# Fitting a nanobody to a Roadblock/LAMTOR2 domain

A phenylalanine ends the target chain, offering a large aromatic ring beside a surface of hydrophobic and acidic side chains. The target is a Roadblock/LAMTOR2 domain-containing protein from unclassified Candidatus Bathyarchaeota, possibly just one domain of it, and the binder is a nanobody. All structures and outcomes here are computed, and none comes from an assay.

Target sequence: MSISEQIADKLRALEARIPDVEAGLVVTPEGLTIASALPPDADEERIAAMCAAAHSTAERICRELGKGEAQMSLVRGEGGYILVTSAGPSAILMIMTRPEAKLGLLFLEMRRLAKEIEELVGRF

Starting nanobody: QVQLQESGGGLVQAGGSLRLSCAVSGIISSRVFMYWYRQAPGKQRELVAIILPDGDALYADSAKGRFTISRDNTKNTVYLQMDNLKPEDTAVYYCNARAKRAEYWGQGTQVTVSS

A model of the two together, with the target as the first chain:
């Protein structure tokens, strides 16, 4: 099973375990999709590019303002949350959730999954 | 000491092919993401292709369908096969690896595609 398939399985497992998680995506900093579990009508390539750009901007803001490395970005929209975090030097993890999602649980699960992804890609 | 050494560049006519090599020492190329970037004169360095530790490949739009990234684990060497070359592919091509907080670059190899 490829690294991409293993990551996709982890994304689908998170969605199954936490129903408020609606979608997940793992991308490179350059905006290429490593793995996704998005709705079938989603524009994966466009979302991947926007996710990478958003993370890059967060990194720059943190550096410019002396806050070190960006750890997590959270956007609260009317329809729910988008959370983005680094998963090592080569990967960025994004999840999308319903507005009812419990943020404390999301932060814990995001850190856990990002660590698992980093170990999977960096172990090799 | 990590070293990345590119080779295989040169002058080729449009429509031709070249195979670039990146000899890797000091790290195991199958344990990290390995990258090819290129930089044309007066332009920003741009991603061309990525090979993941398990051999899966990702390509920038400019490379899809014409370029193939691959790796020979026994030689610890990463390749970029470039087919149907166009003058727009003229650039210095760089091999790159990232690990945690370290990033490694080769010296680059020149590819020139004449019309």
């Amino acid at each position: 099973m490829s690294i991409s398939e293993q990551i996709a399985d982890k994304l689908r497992a998170l969605e199954a375990r936490i129903p408020d998680v609606e979608a997940g995506l793992v991308v490179t900093p350059e905006g290429l999709t490593i793995a996704s579990a998005l709705p079938p009508d989603a524009d994966e390539e466009r979302i991947a590019a926007m996710c990478a750009a958003a993370h890059s901007t967060a990194e720059r803001i943190c550096r410019e303002l002396g806050k070190g490395e960006a750890q997590m970005s959270l956007v609260r929209g009317e329809g729910g949350y988008i959370l983005v975090t680094s998963a090592g030097p080569s990967a960025i993890l994004m999840i999308m959730t319903r507005p009812e999602a419990k943020l404390g649980l999301l932060f814990l699960e995001m850190r856990r999954l990002a660590k698992e992804i980093e170990e999977l890609v960096g172990r090799f | 000491q990590v070293q990345l050494q590119e080779s295989g560049g040169g002058l080729v006519q449009a429509g031709g092919s070249l195979r670039l090599s990146c000899a890797v020492s000091g790290i195991i190329s199958s344990r990290v993401f390995m990258y090819w970037y290129r930089q044309a004169p007066g332009k920003q360095r741009e991603l061309v292709a990525i090979i993941l530790p398990d051999g899966d490949a990702l390509y920038a739009d400019s490379a899809k369908g014409r370029f193939t990234i691959s790796r020979d684990n026994t030689k610890n060497t990463v390749y970029l096969q470039m087919d149907n070359l166009k003058p727009e592919d003229t650039a210095v091509y760089y091999c790159n690896a990232r690990a945690k907080r370290a990033e490694y670059w080769g010296q680059g190899t020149q590819v020139t595609v004449s019309s």

Numbering is sequential along each chain, with no antibody scheme. At the start, the binder's CDR1 loop meets target I34, S90, V121 and F124, while CDR2 meets target I3, T28 and L32. CDR3 and the framework form salt bridges with target E30 and E45, respectively.

Every substitution is in the binder. Each design is built on and compared with the baseline, the best design so far, and replaces it only if computed binding goes up.

## Design 1

Q: What happens with R to S at position 31 in CDR1 and A to S at position 99 in CDR3?

A: Computed binding goes up, and both substitutions enter the baseline. R31 packs against target F124, whereas S31 makes a backbone-to-backbone hydrogen bond with target R123. Position 99 goes from grazing target P89 to packing on F124. The pair may accommodate the target's tail better, though their shares cannot be separated here.

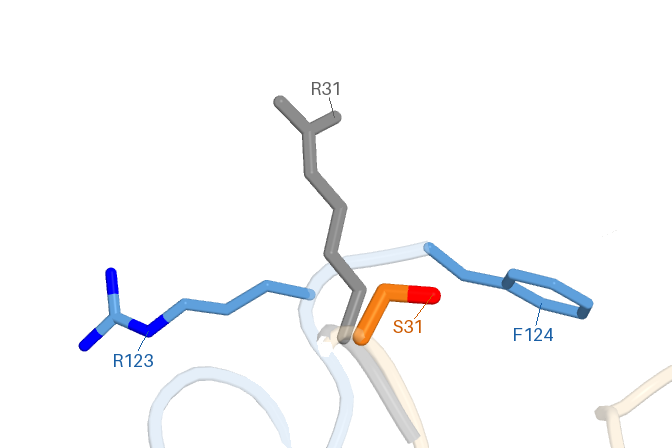
R to S at position 31 near target R123 and F124, with the old side chain gray, the new one orange and target residues blue. Only one of the repeated predictions is pictured each time, with dashes for its possible hydrogen bonds; the description keeps to bonds found in a majority of the models.

## Design 2

Q: What follows from F to V at position 33 in CDR1 and K to R at position 100 in CDR3?

A: Computed binding goes up sharply, so both are carried forward. The smaller V33 gives up target I34 but keeps S90 and V121. R100 preserves the salt bridge to target E118, despite lying near the like-charged target R123. Binder V32 gains packing on R123, and binder A97 on target F124, suggesting a closer fit around the tail.

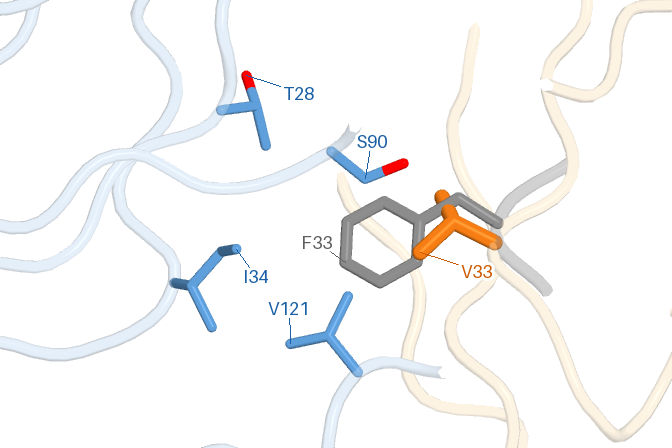
F to V at position 33, with target T28, I34, S90 and V121.

## Design 3

Q: How does the binder fare with L to N at position 58 in CDR2 and R to G at position 98 in CDR3?

A: Computed binding goes down steeply, and no reliable pose emerges. In the baseline, L58 packs on target L32, while R98 pairs with target E30 and rests against P89. Asparagine is a poor hydrophobic partner and glycine cannot form that salt bridge, so either could be responsible.

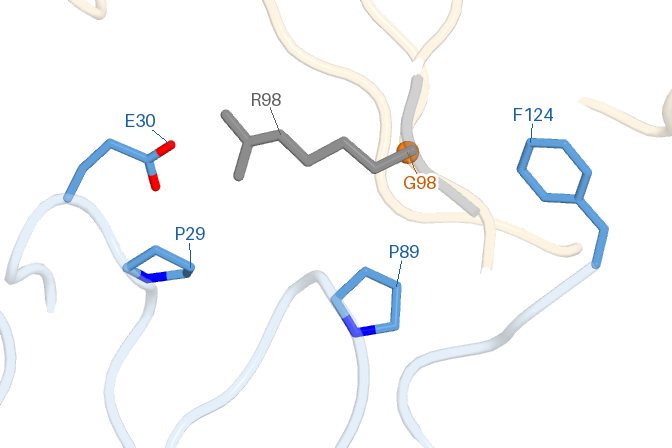
R to G at position 98, laid onto the earlier design's pose, with target P29, E30, P89 and F124.

## Design 4

Q: What comes of V to I at position 32 in CDR1 and L to I at position 52 in CDR2?

A: The pair sends computed binding far down. Position 32 keeps target F124 but loses R123, and position 52 still meets target I3. Binder D56 gains a hydrogen bond to target S4, while binder R98 leaves target P89. Both substitutions preserve hydrophobicity, so shape is the likelier problem.

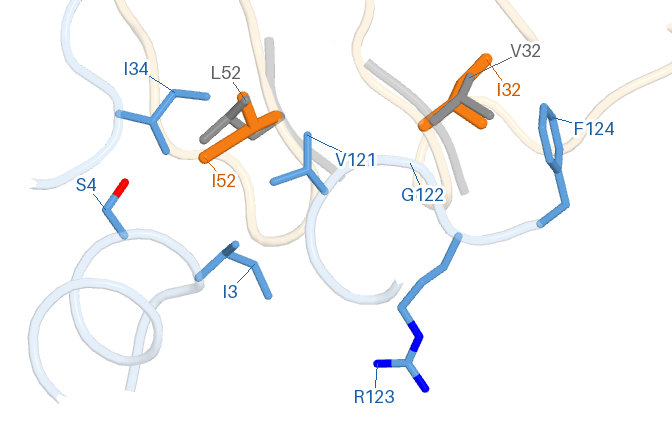
V to I at position 32 and L to I at position 52, with target I3, V121, R123 and F124.

## Design 5

Q: What does D to S at position 56 in CDR2 do?

A: Computed binding goes up, and S56 joins the baseline. D56 only brushes target S2 and S4, and serine has no lasting target contact, so contacts do not explain the gain. Shedding a negative charge near a fairly acidic target may help.

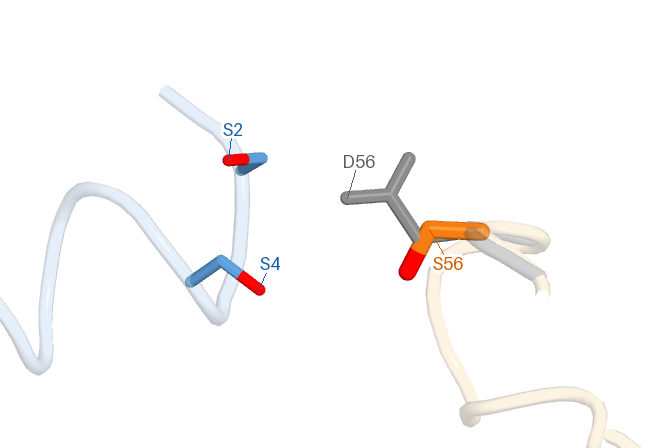
D to S at position 56, with target S2 and S4.

## Design 6

Q: What is the effect of P to W at position 53 in CDR2?

A: Computed binding goes down by a wide margin. P53 packs on target I3 and V121. Tryptophan keeps these, adds L120 and R123, and hydrogen-bonds to the V121 backbone. However, binder I27 and A97 lose target F124, and binder V32 loses R123. Local gains appear to come at the expense of the fit around the tail.

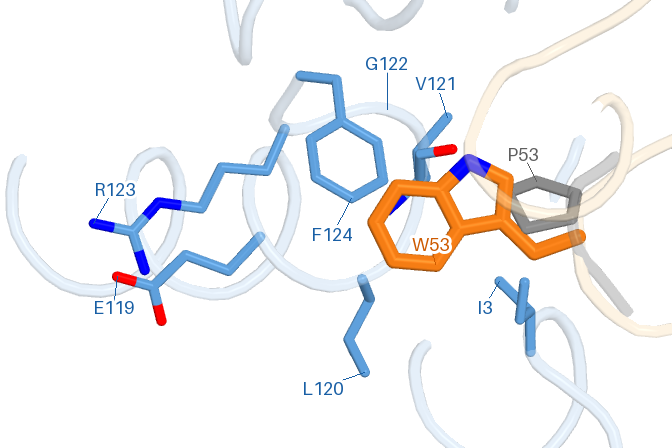
P to W at position 53, with target I3, L120, V121, R123 and F124.

## Design 7

Q: What happens with P to V at position 53?

A: Again, computed binding goes far down. Valine keeps target V121 but loses I3. Binder V32 and A97 lose target R123 and F124, respectively, and binder D61 approaches the like-charged target E45. Since valine is small, bulk alone cannot explain this position. Proline's ring may hold the loop in a useful shape.

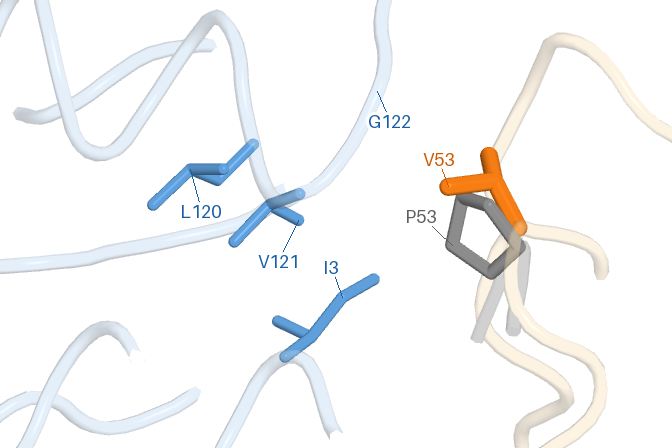
P to V at position 53, with target I3, L120, V121 and G122.

## Design 8

Q: What follows from I to T at position 50 and D to E at position 54, both in CDR2?

A: Computed binding goes down heavily, with no dependable pose. In the baseline, I50 packs on target T28, and D54 both packs on target I3 and hydrogen-bonds to its backbone. Threonine offers less hydrophobic surface, and glutamate may overreach that bond. Either could matter.

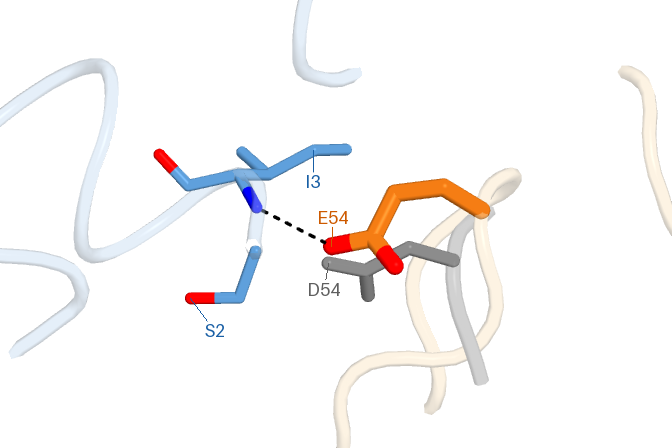
D to E at position 54, with target S2 and I3.

## Design 9

Q: How does the binder respond to Y to G at both position 35 in CDR1 and position 59 in CDR2?

A: A large drop in computed binding follows. The hydrogen bond from Y35 to target S90 disappears, while position 59 still only grazes target L32. Binder V32, I50 and A97 also lose packing, despite new packing by binder S31 and R100. Removing both rings may weaken the nanobody's own structure too.

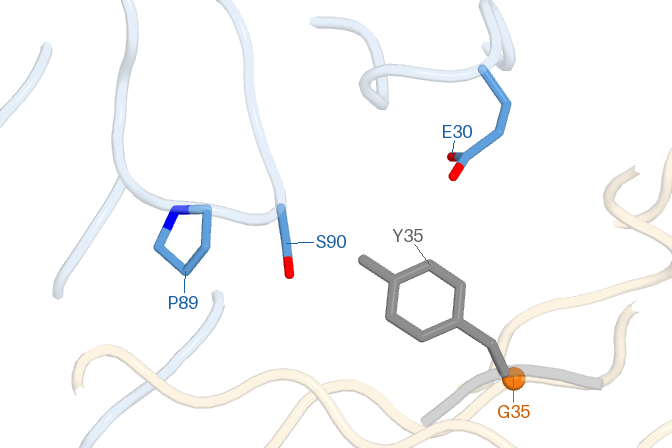
Y to G at position 35, with target E30, P89 and S90.

## Design 10

Q: What comes of P to I at position 53 and L to I at position 58, both in CDR2?

A: Computed binding goes down substantially. I53 adds target G122 to I3 and V121, and I58 adds target I34 to L32. Yet binder V32 loses target R123, binder A97 loses target F124, and binder D61 nears target E45. This echoes valine at 53, making the lost proline a suspect, although I58 may contribute.

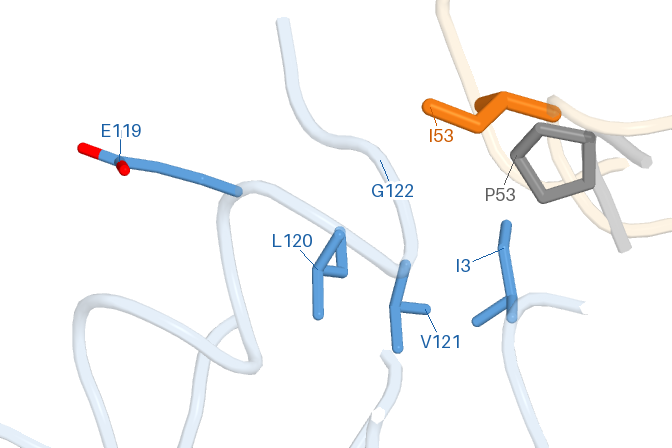
P to I at position 53, with target I3, L120, V121 and G122.

## Design 11

Q: What does D to N at position 54 in CDR2 do?

A: This substitution alone takes computed binding far down and leaves the pose uncertain. Asparagine is about the size of aspartate but neutral. The hydrogen bond to the target I3 backbone probably depends on a charged acceptor, which would suit the exposed backbone NH groups at the start of a helix.

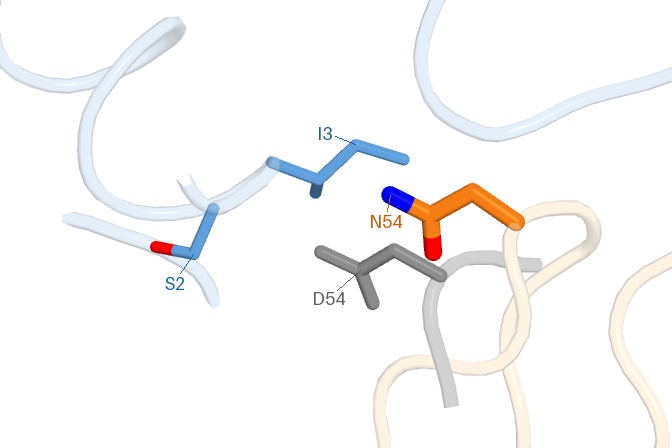
D to N at position 54, with target S2 and I3.

## Design 12

Q: What is the effect of S to A at position 99 in CDR3?

A: Computed binding goes down. Alanine still packs on target F124, and binder R100 gains a backbone hydrogen bond there, but binder A97 loses F124 and binder V32 loses target R123. Binder D61 also nears target E45. Serine's advantage over alanine may lie in how the loop settles.

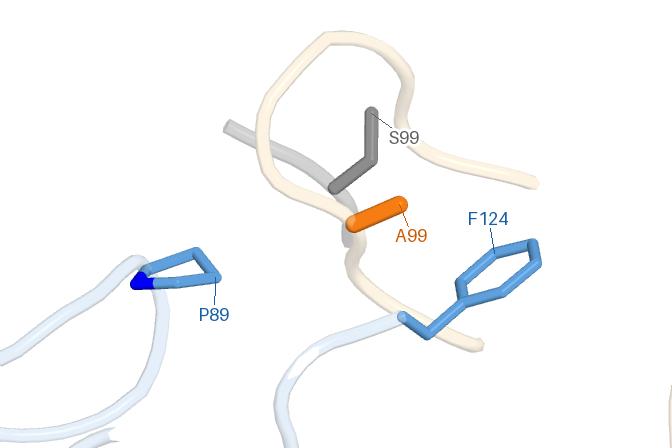
S to A at position 99, with target P89 and F124.

## Design 13

Q: What happens with S to G at position 31 in CDR1 and R to Y at position 98 in CDR3?

A: Computed binding goes down sharply, and the pose cannot be trusted. Baseline S31 only skims target V121, G122 and R123, whereas R98 forms the salt bridge with target E30. Tyrosine cannot supply that charge, the likelier cause, although arginine's loss is not tested alone.

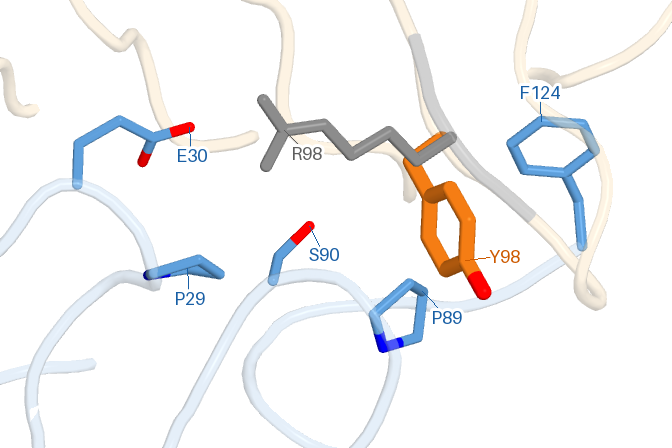
R to Y at position 98, laid onto the earlier design's pose, with target E30, P89, S90 and F124.

## Design 14

Q: What follows from S to D at position 31 in CDR1 and D to L at position 54 in CDR2?

A: Computed binding goes far down, without a credible pose. Leucine's side chain cannot hydrogen-bond to the target I3 backbone as D54 does, which fits the other substitutions at 54. Any effect of the new charge at 31 is masked.

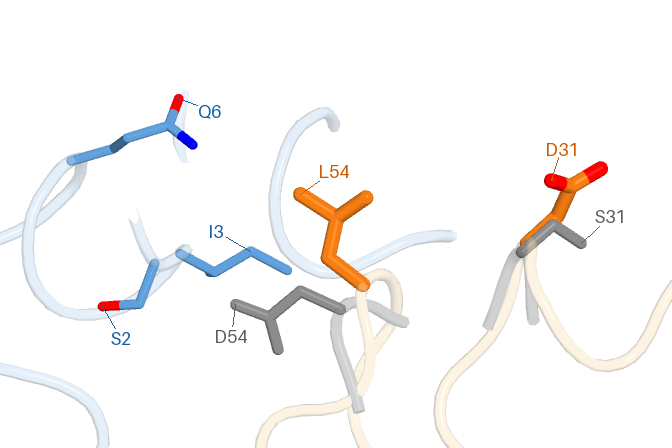
D to L at position 54 and S to D at position 31, with target S2, I3 and Q6.

## Design 15

Q: How does the binder fare with A to I at position 97 in CDR3?

A: The substitution brings computed binding down. Isoleucine still meets target F124, but binder V32 loses target R123 and binder R98 loses target P89. The larger side chain may push its neighbours out of place.

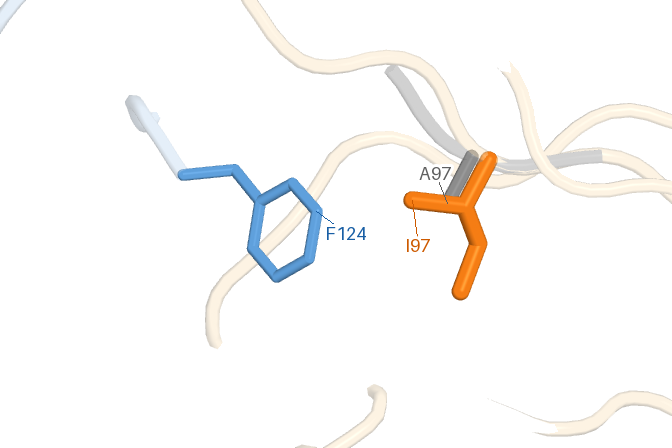
A to I at position 97, with target F124.

## Design 16

Q: What does Y to K at position 59 in CDR2 do?

A: Computed binding goes down. Both side chains merely graze target L32, and binder I50 even gains packing on it. The contacts offer no clear explanation, though tyrosine may support the nanobody's own fold.

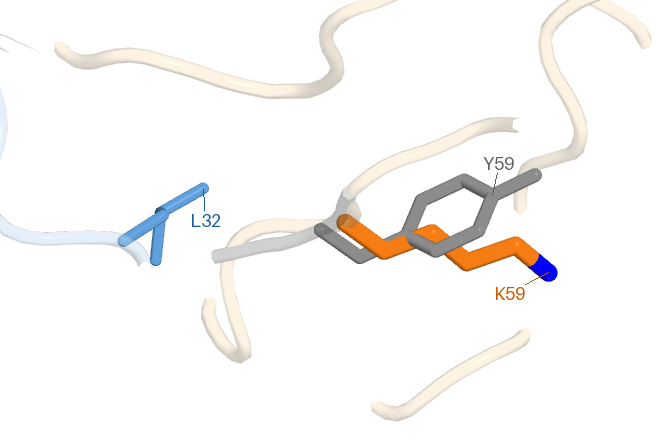
Y to K at position 59, with target L32.

## Design 17

Q: What comes of R to K at position 100 and Y to N at position 104, both in CDR3?

A: Computed binding goes down a long way. K100 keeps the salt bridge to target E118, adding packing on P89 and a backbone hydrogen bond with F124. N104 loses tyrosine's packing on F124, and binder I27 and A97 lose that residue too. New contacts from binder S31, I50 and L58 do not compensate. Disrupted packing around the ring is a plausible cause, but neither substitution is isolated.

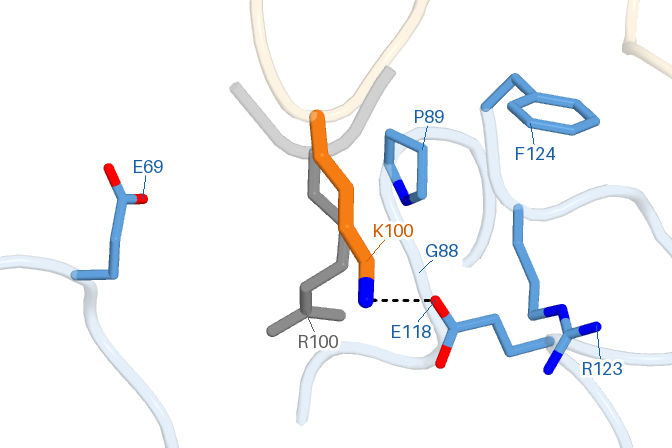
R to K at position 100, with target P89, E118, R123 and F124.

## Design 18

Q: What is the effect of L to P at position 58 in CDR2?

A: Computed binding goes down severely. Proline still packs on target L32, but binder I50 loses target T28. Proline lacks a backbone NH and may distort the strand that supports this hydrophobic patch.

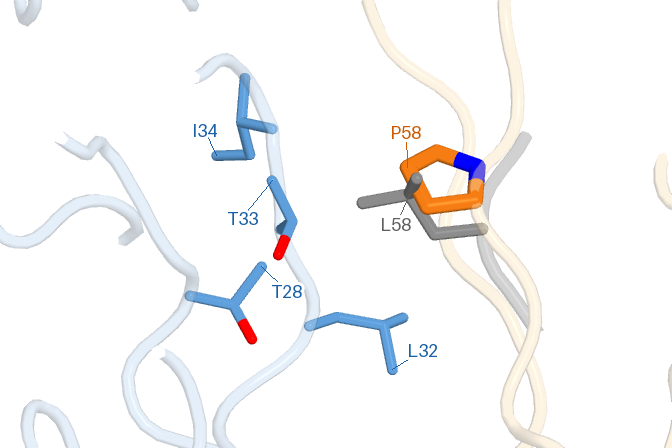
L to P at position 58, with target T28, L32, T33 and I34.

## Design 19

Q: What happens with S to R at position 31 in CDR1 and S to G at position 99 in CDR3?

A: Computed binding stays about level, and the baseline stands. Like serine, R31 only skims target V121, G122 and R123. G99 merely brushes target P89 and F124, while binder R100 gains a backbone hydrogen bond with F124. Binder V32 loses R123, so that contact seems dispensable by itself. The substitutions may be neutral or may offset each other.

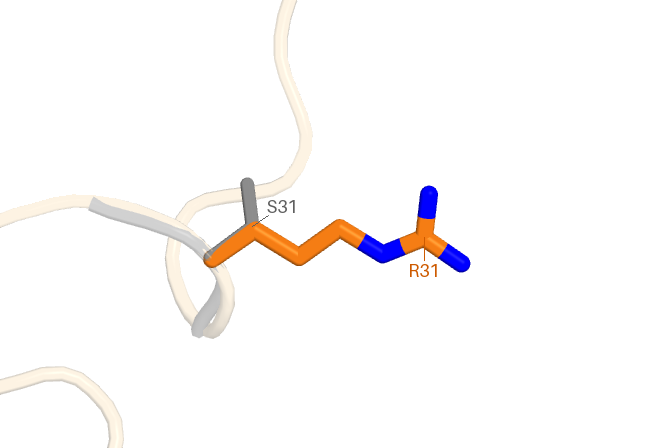
S to R at position 31, with no target residue close enough to be drawn.

## What the target wants from a binder

The best overall is design 5, carrying S31, V33, S56, S99 and R100. Its computed binding is far above that of the starting nanobody, and its interface is predicted with confidence.

Final nanobody: QVQLQESGGGLVQAGGSLRLSCAVSGIISSSVVMYWYRQAPGKQRELVAIILPDGSALYADSAKGRFTISRDNTKNTVYLQMDNLKPEDTAVYYCNARSRRAEYWGQGTQVTVSS

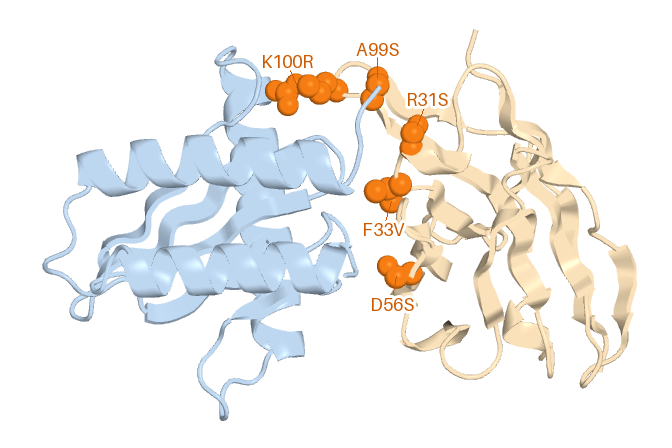
The whole final complex, with the target pale blue, the binder pale orange and side chains that differ from the start as orange spheres.

The predictions favor surrounding target F124 with binder V2, I27, V32, A97, S99 and Y104, keeping 97 and 99 small. Beside it, a compact V33 meets target S90 and V121. At target I3, they favor hydrophobic L52, proline at 53 and, specifically, aspartate at 54 to engage the backbone.

The favored design also answers target E30, E118 and E45 with positive R98, R100 and K64, respectively. Binder Y35 and Y37 hydrogen-bond to target S90 and E30, while hydrophobic L47, I50 and L58 cover target T28 and L32. Some of these roles rest only on modelled contacts or paired substitutions. At the edge, serine is preferred to aspartate at 56, and tyrosine to lysine at 59.

The predictions argue against replacing P53 or D54, removing the charge at 98, enlarging 97 or putting proline at 58. Above all, they disfavor extra local contacts that loosen the packing around the target's terminal phenylalanine.